Target, a bacterial DUF3224 domain-containing protein: MTKTGTNVLAWVLGAVLFQGCASTPAAATPTRTGSETNMTKHVKGIFNVKATPLAPDAGAAESPIGRLSIDKRYHGELEGTGVGQMLATLDAGQSGGYVALERVTGTLQGRKGSFTLMHSGSMTRGAFKVVGSVVPESGTDELQGISGSYEIQIDEKGVHLYVLDYTLSAQP

Starting minibinder: PLPGYRRIRRYPLLQPNQVLIIDIYEHEDDPNDIIVVILDANGDVLDEVSTDDDGDDDDVEVDHGGIELVIPVKKSN

Folding the sequences together gives this model.
């Protein structure tokens, strides 16, 4: 009934000095409670996207795979830019797939830094599925240790929406 | 169906609620004369944008489906 040690393992580790609180393993300099750094944060907002078709390489002129650069501007709980590229194919009417990598630079809930997103999508006779995640160990500055999942939606007005569920883990 | 033009590139763009196909046509006699055609997955034309005769810009810009498409126009030289 003392519930202590069953706090999320990450907070317990962060609470080596403190019970589930700030004495994070990273912290000689506590700035926040350890529980905050171990919690999954759910953020969302909108983004604008520019897409630039890229010329095929020599010998790839007839490729069914299109390559585009993407340039995003994020707003909301993430403010910043995303720069990357995607490869896409549509092999049968409304069935196809894409992959993308993009580098995000900006401020996430007040923390400055950068990280890389990787995401892919498939379409099966019009049904769309997306999988996105933070590339391992890609976070910098105040976003070191970021990991999480990333999703894109488009609302009825064509507005691009993002959802990022992330954690900031202390260095093991 | 564009007299004097040939399609030189095709790019699929898959989005959660739609598919866009971007076809780039170049005039047979002038590589700076570009037409961009945006199609849906069924091949129906959604939009068509050409280079401007007053073209100060090298790029063709099309907004569709909540995406700004920026198609560079190559200088012939």
């Amino acid at each position: 009934m003392t519930k202590t040690g069953t706090n999320v393992l990450a907070w317990v580790l962060g609470a080596v000095l403190f019970q589930g609180c700030a004495s994070t393993p990273a912290a000689a300099t506590p700035t926040r409670t350890g529980s905050e750094t171990n919690m999954t944060k759910h953020v969302k907002g909108i983004f604008n996207v520019k897409a630039t078709p890229l010329a095929p390489d020599a010998g790839a002129a007839e490729s069914p795979i299109g390559r585009l650069s993407i340039d995003k501007r994020y707003h909301g709980e993430l403010e910043g830019t995303g720069v990357g590229q995607m490869l896409a194919t549509l092999d049968a009417g409304q069935s196809g797939g894409y992959v993308a990598l993009e580098r995000v630079t900006g401020t996430l809930q007040g923390r400055k830094g950068s990280f890389t997103l990787m995401h892919s999508g498939s379409m099966t006779r019009g049904a769309f599925k997306v999988v996105g995640s933070v590339v391992p160990e890609s976070g910098t500055d105040e976003l070191q240790g970021i990991s999480g999942s990333y999703e894109i939606q488009i609302d009825e007005k064509g507005v691009h929406l993002y959802v990022l569920d992330y954690t900031l883990s202390a260095q093991p | 169906p564009l007299p004097g033009y040939r399609r030189i590139r095709r790019y699929p763009l898959l989005q959660p609620n739609q598919v866009l196909i971007i076809d780039i046509y170049e005039h047979e006699d002038d590589p700076n004369d570009i037409i961009v055609v945006i199609l849906d997955a069924n091949g129906d034309v959604l939009d068509e944008v050409s280079t401007d005769d007053d073209g100060d810009d090298d790029d063709v810009e099309v907004d569709h489906g909540g995406i700004e498409l920026v198609i560079p126009v190559k200088k012939s030289n």

All structures and outcomes here are computed, and none is measured in the laboratory.

## Round 1: position 69

The binder's Leu69 only grazes the target's Ala51. What does valine in place of Leu69 do?

Result: Predicted affinity is essentially unchanged, and the starting design remains the incumbent. Valine rests against target Pro53, so one small hydrophobic contact seems to substitute for another.

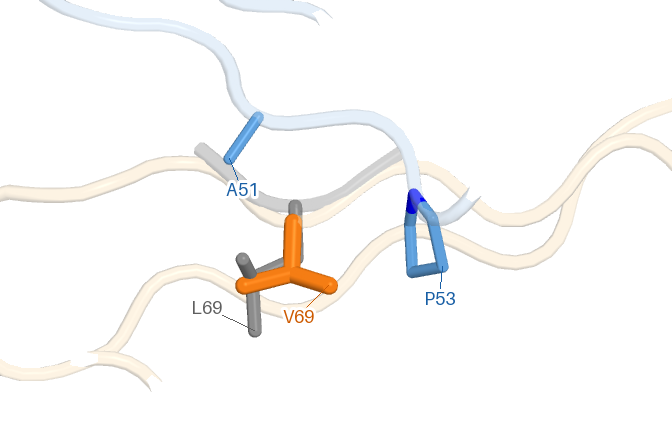
Valine in place of Leu69 near Ala51 and Pro53, with the old side chain gray, the new one orange and target residues blue. Dashes in these pictures mark polar contacts in a single prediction; the text goes by what most predictions agree on, which may be fewer bonds.

## Round 2: positions 11 and 15

Binder Tyr11 lies against target Pro53, Leu54, Gly66, Arg67 and Leu68 and hydrogen-bonds to Leu54's backbone. Binder Gln15 touches target Ile154 and hydrogen-bonds to His160. What follows from arginine in place of Tyr11 and tyrosine in place of Gln15?

Result: The pair underperforms badly in silico, yielding no reliable complex. Arginine may suit that largely nonpolar patch poorly, but either change could be responsible.

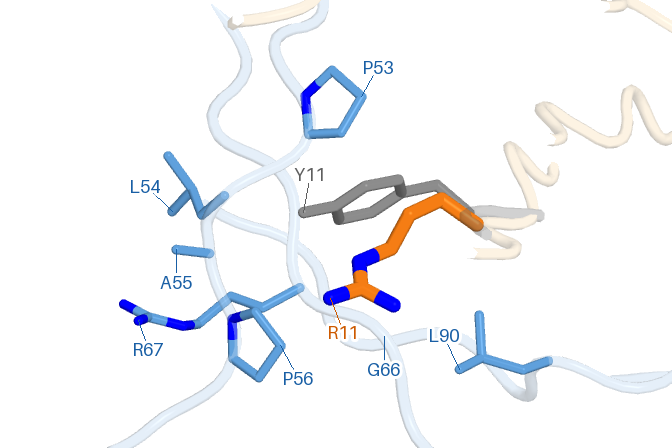
Arginine in place of Tyr11, with target Pro53, Leu54, Gly66 and Arg67.

## Round 3: position 15

Binder Gln15 meets target Ile154 and His160. How does glutamate in place of Gln15 fare?

Result: Predicted affinity rises, making this the incumbent. Glutamate keeps the Ile154 contact and the hydrogen bond while also lying against His160. Its carboxylate is plausibly a better partner for histidine, which can donate a hydrogen bond and sometimes carries a positive charge.

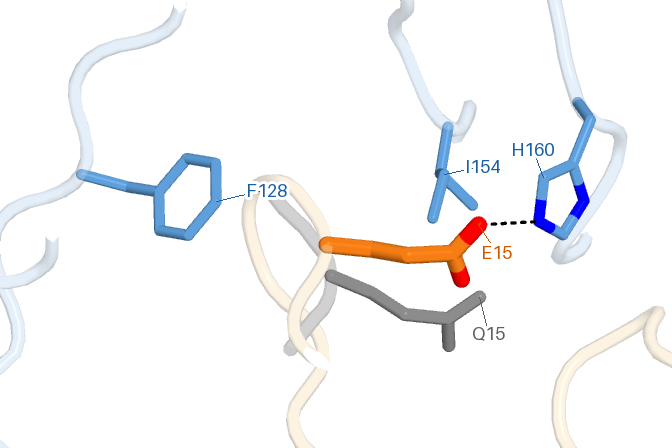
Glutamate in place of Gln15, with target Phe128, Ile154 and His160.

## Round 4: position 9

Binder Arg9 touches target Pro56 and hydrogen-bonds to the backbone of Ala61 and Ser63. What happens with tyrosine in place of Arg9?

Result: The modelled interaction gets much weaker. Tyrosine contacts Pro56 and Ala61 and bonds to Ala55's backbone instead. Binder Tyr11 loses Gly66 and Arg67, and binder Pro12 loses Leu90, suggesting that the ring unsettles the whole strand.

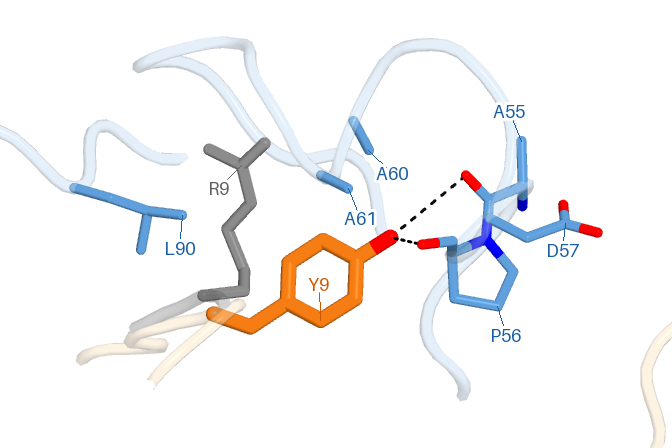
Tyrosine in place of Arg9 near target Ala55, Pro56 and Ala61, with the old binder overlaid on the new pose.

## Round 5: positions 16 and 19

Binder Pro16 sits against target Phe128 and Val130, and binder Val19 against Met123. What is the effect of arginine in place of Pro16 and phenylalanine in place of Val19?

Result: Predicted affinity falls sharply, and no dependable binding arrangement emerges. Both side chains are larger and might crowd this hydrophobic area, though their effects cannot be separated.

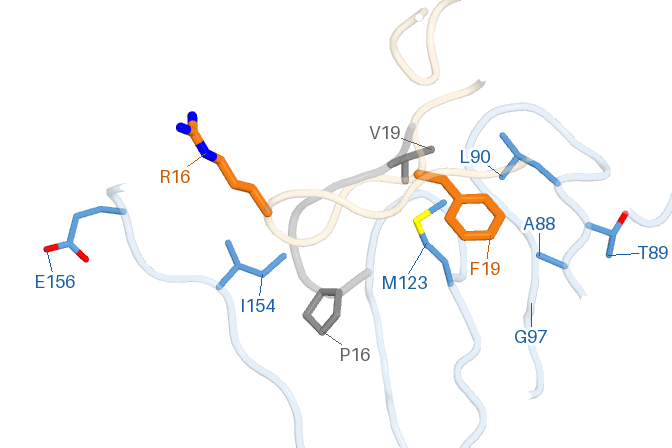
Arginine in place of Pro16 and phenylalanine in place of Val19, overlaid on the earlier pose near target Leu90, Met123 and Ile154.

## Round 6: position 67

Binder Ile67 contacts target Val49 and His160. Does valine in place of Ile67 matter?

Result: It outperforms the incumbent in silico and replaces it. Valine keeps Val49 but leaves His160, and binder Pro16 loses Phe128. Both side chains are beta-branched and suit a strand, and the contacts do not explain the gain.

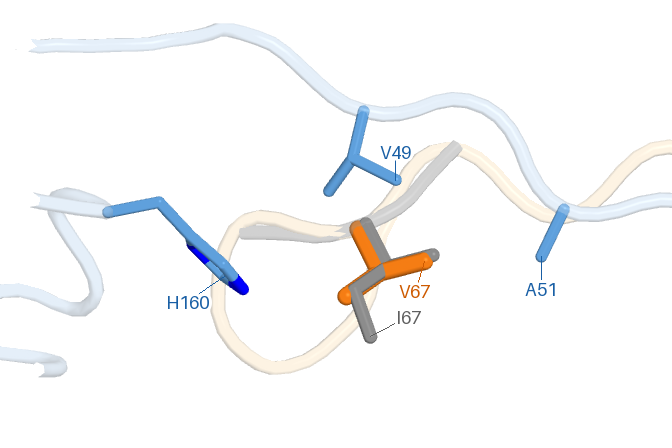
Valine in place of Ile67, with target Val49, Ala51 and His160.

## Round 7: position 15

Binder Glu15 touches target Ile154 and His160, hydrogen-bonding to the latter. What about aspartate in place of Glu15?

Result: Predicted affinity decreases. Aspartate still engages His160, but it and binder Gln18 both lose Ile154. Since the charge is the same, side-chain length probably matters.

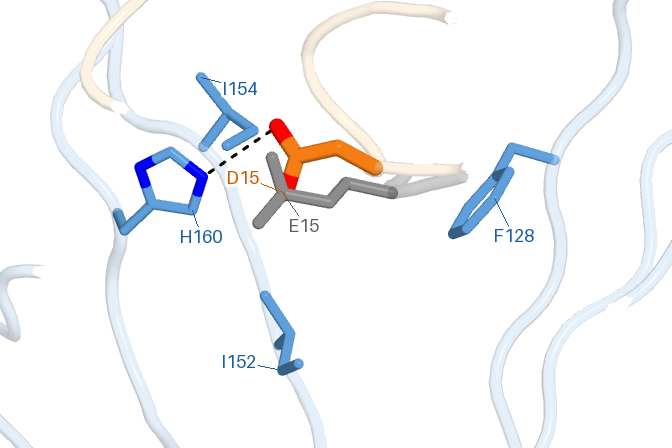
Aspartate in place of Glu15, with target Ile152, Ile154 and His160.

## Round 8: positions 18 and 41

Binder Gln18 rests on target Ile154, while binder Ala41 just brushes Gln94. How do glutamate in place of Gln18 and glutamate in place of Ala41 perform?

Result: Together they are predicted to diminish binding greatly. Glu41 meets Gln94, but Glu18 leaves Ile154 and only skims Met123. Charge beside these hydrophobic residues may be costly, although neither change is tested alone.

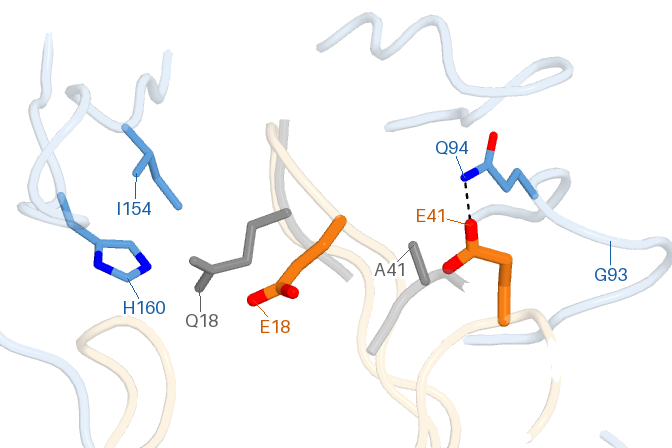
Glutamate in place of Gln18 and of Ala41, with target Gln94, Ile154 and His160.

## Round 9: position 17

Asn17, in a binder loop, makes faint contact with target Phe128. What does methionine in place of Asn17 bring?

Result: The modelled interaction gets weaker. Methionine merely grazes Phe128 and Ile154, so it gains little burial. Asparagine may suit the loop's shape better, but the contacts offer no clear explanation.

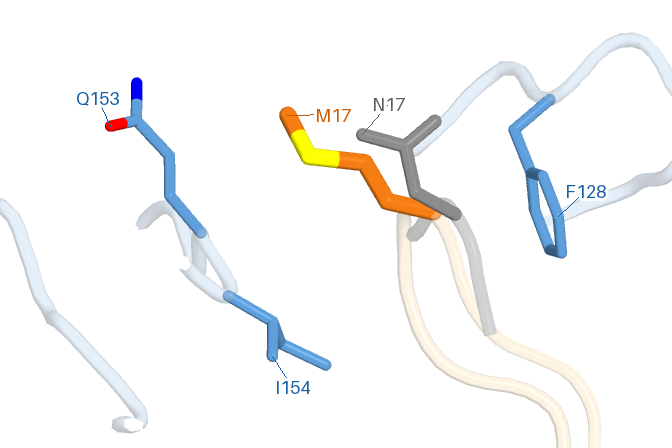
Methionine in place of Asn17, with target Phe128, Gln153 and Ile154.

## Round 10: position 15

Binder Glu15 lies against target Ile154 and His160, and the incumbent now carries Val67. How does glutamine in place of Glu15 compare?

Result: Predicted affinity falls. Glutamine retains Ile154 and the hydrogen bond but no longer nestles against His160. With round 7, this suggests that the position benefits from both glutamate's charge and its reach.

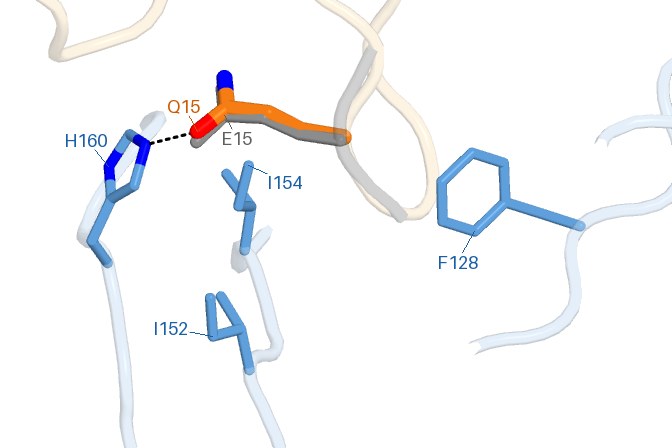
Glutamine in place of Glu15, with target Phe128, Ile154 and His160.

## Round 11: positions 66 and 68

Binder Gly66 lightly touches target Val49, Gly158 and His160. Binder Glu68 lies against Lys50 and forms backbone hydrogen bonds with Val49 and Ala51. What comes of glutamine in place of Gly66 and lysine in place of Glu68?

Result: Predicted affinity decreases steeply. The backbone pairing survives and Gln66 reaches target Val159, but binder Glu15 and Gln18 lose Ile154. Repulsion between Lys68 and the target's Lys50 could contribute, as could the loss of glycine's flexibility.

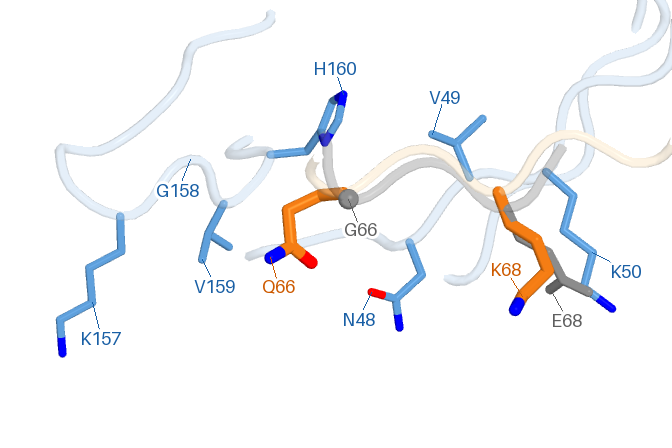
Glutamine in place of Gly66 and lysine in place of Glu68, with target Val49, Lys50 and Val159.

## Round 12: positions 14 and 69

Binder Leu14 covers target Gly96, Gly97 and Phe128, and binder Leu69 grazes Ala51. What do tyrosine in place of Leu14 and arginine in place of Leu69 do?

Result: The variant heavily underperforms in silico and has no trustworthy pose. Tyrosine might be too bulky against the glycines, or arginine too polar for its site.

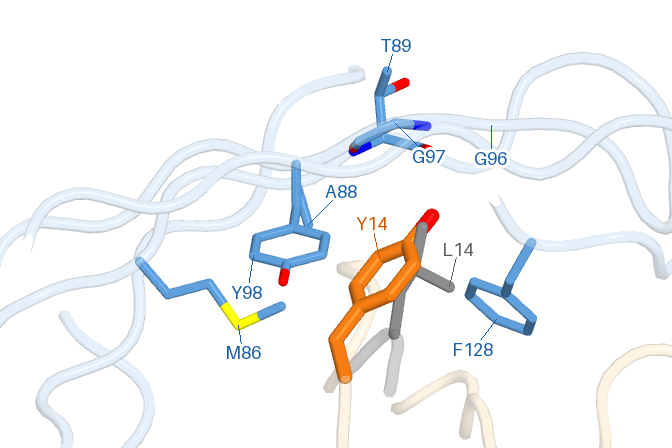
Tyrosine in place of Leu14, overlaid on the earlier pose near target Gly96, Gly97 and Phe128.

## Round 13: positions 11 and 69

Binder Tyr11 spans the target patch around Pro53 and Leu68, bonding to Leu54's backbone, while binder Leu69 skims Ala51. How do phenylalanine in place of Tyr11 and glutamine in place of Leu69 fare?

Result: The modelled interaction gets far weaker, and the binder's placement becomes uncertain. Phenylalanine lacks a side-chain hydrogen-bond donor, and glutamine makes position 69 polar, as arginine does in round 12. Either could account for the loss.

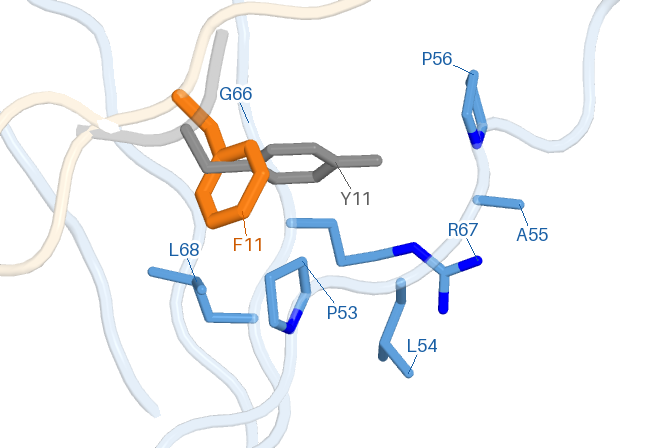
Phenylalanine in place of Tyr11, overlaid on the earlier pose near target Pro53, Leu54 and Arg67.

## Round 14: positions 12 and 15

Binder Pro12 sits on target Ala88, Thr89 and Leu90, and binder Glu15 on Ile154 and His160. What happens with valine in place of Pro12 and glutamine in place of Glu15?

Result: Predicted affinity falls a long way. Valine loses Ala88, and glutamine again fits less closely against His160. The drop exceeds that for glutamine alone in round 10, so proline's shape probably contributes.

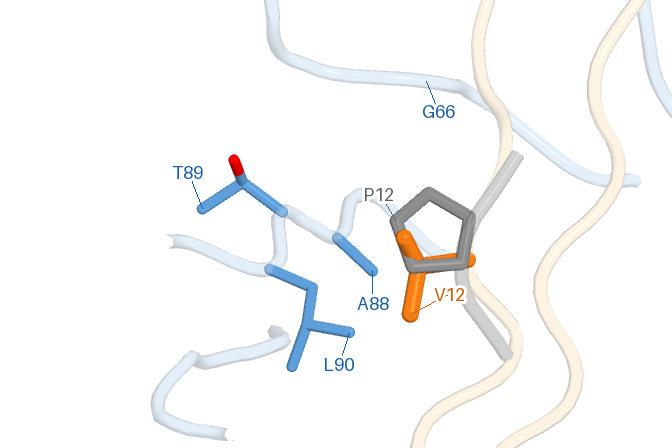
Valine in place of Pro12, with target Ala88, Thr89 and Leu90.

## Round 15: position 16

In the incumbent, binder Pro16 contacts target Ile152. What is the effect of valine in place of Pro16?

Result: Predicted affinity holds about level, and the incumbent stays. Valine adds target Val130 and Gln153 without evident benefit. A compact nonpolar residue appears sufficient here.

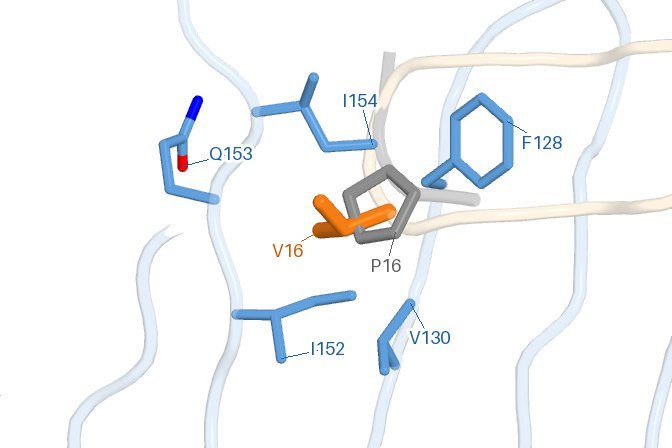
Valine in place of Pro16, with target Val130, Ile152 and Gln153.

## Round 16: position 21

Binder Ile21 leans on target Leu90. How does tryptophan in place of Ile21 perform?

Result: It is predicted to diminish binding severely. Tryptophan still touches Leu90, but binder Tyr11 loses Arg67 and Leu68, and binder Gln18 loses Ile154. The large ring probably pushes neighboring parts of the binder out of position.

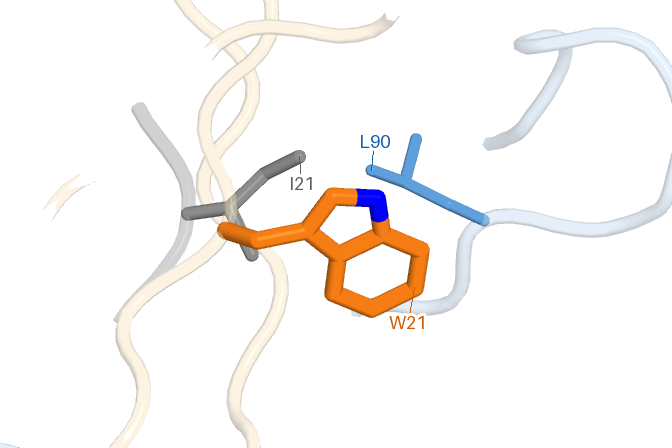
Tryptophan in place of Ile21, with target Leu90.

## Round 17: positions 11 and 57

Binder Tyr11 contacts target Pro53, Leu54, Gly66, Arg67 and Leu68, with a hydrogen bond to Leu54's backbone. Binder Asp57 has no consistent target partner. What follows from tryptophan in place of Tyr11 and valine in place of Asp57?

Result: Predicted affinity increases, and both changes enter the incumbent. Tryptophan keeps tyrosine's contacts and adds a hydrogen bond to Arg67's backbone, while binder Leu13 gains target Met86 and Leu14 gains Tyr98. Val57 stays clear of the target. The broader ring is the likelier cause, though neither change is isolated.

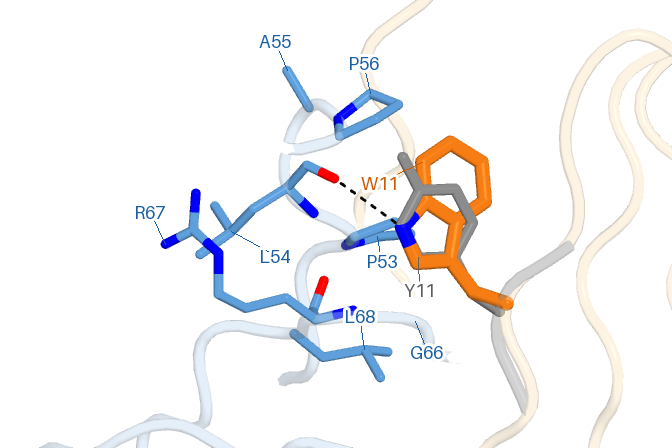
Tryptophan in place of Tyr11, with target Pro53, Leu54, Gly66, Arg67 and Leu68.

## What this target wants

The best design carries Trp11, Glu15, Val57 and Val67, and far outperforms the starting design in silico.

Its sequence: PLPGYRRIRRWPLLEPNQVLIIDIYEHEDDPNDIIVVILDANGDVLDEVSTDDDGDVDDVEVDHGGVELVIPVKKSN

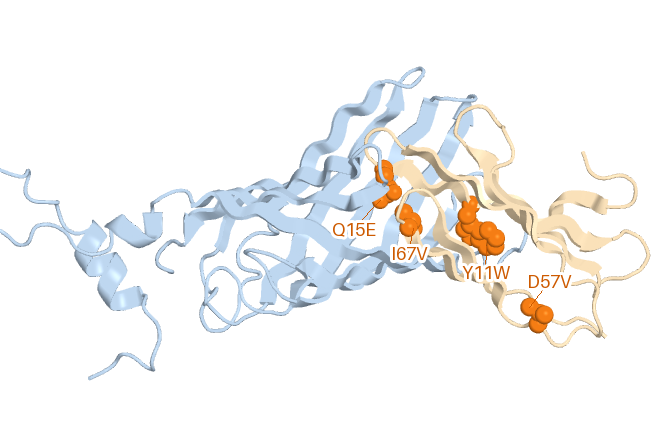
The final complex, with the target pale blue, the binder pale orange and side chains that differ from the start as orange spheres.

The binder's first strand carries much of the modelled interface. The predictions favor arginine at 9 beside target Pro56, and appear to favor an aromatic hydrogen-bond donor at 11 and proline at 12. At 15 they favor glutamate, which reaches both target Ile154 and His160. Binder Leu13 and Leu14 supply nonpolar contacts, while proline or valine serves at 16 and asparagine is preferred to methionine at 17.

Another binder strand pairs with the target's backbone at Val49 and Ala51 through Glu68 and Val70. Here the predictions favor valine at 67 and accept leucine or valine at 69.

They disfavor a shorter or neutral side chain at 15 and bulky rings at 9 and 21. Paired changes give less certain warnings against larger residues at 14, 16, 19 and 66, negative charge at 18 and 41, polar residues at 69, and positive charge facing the target's Lys50.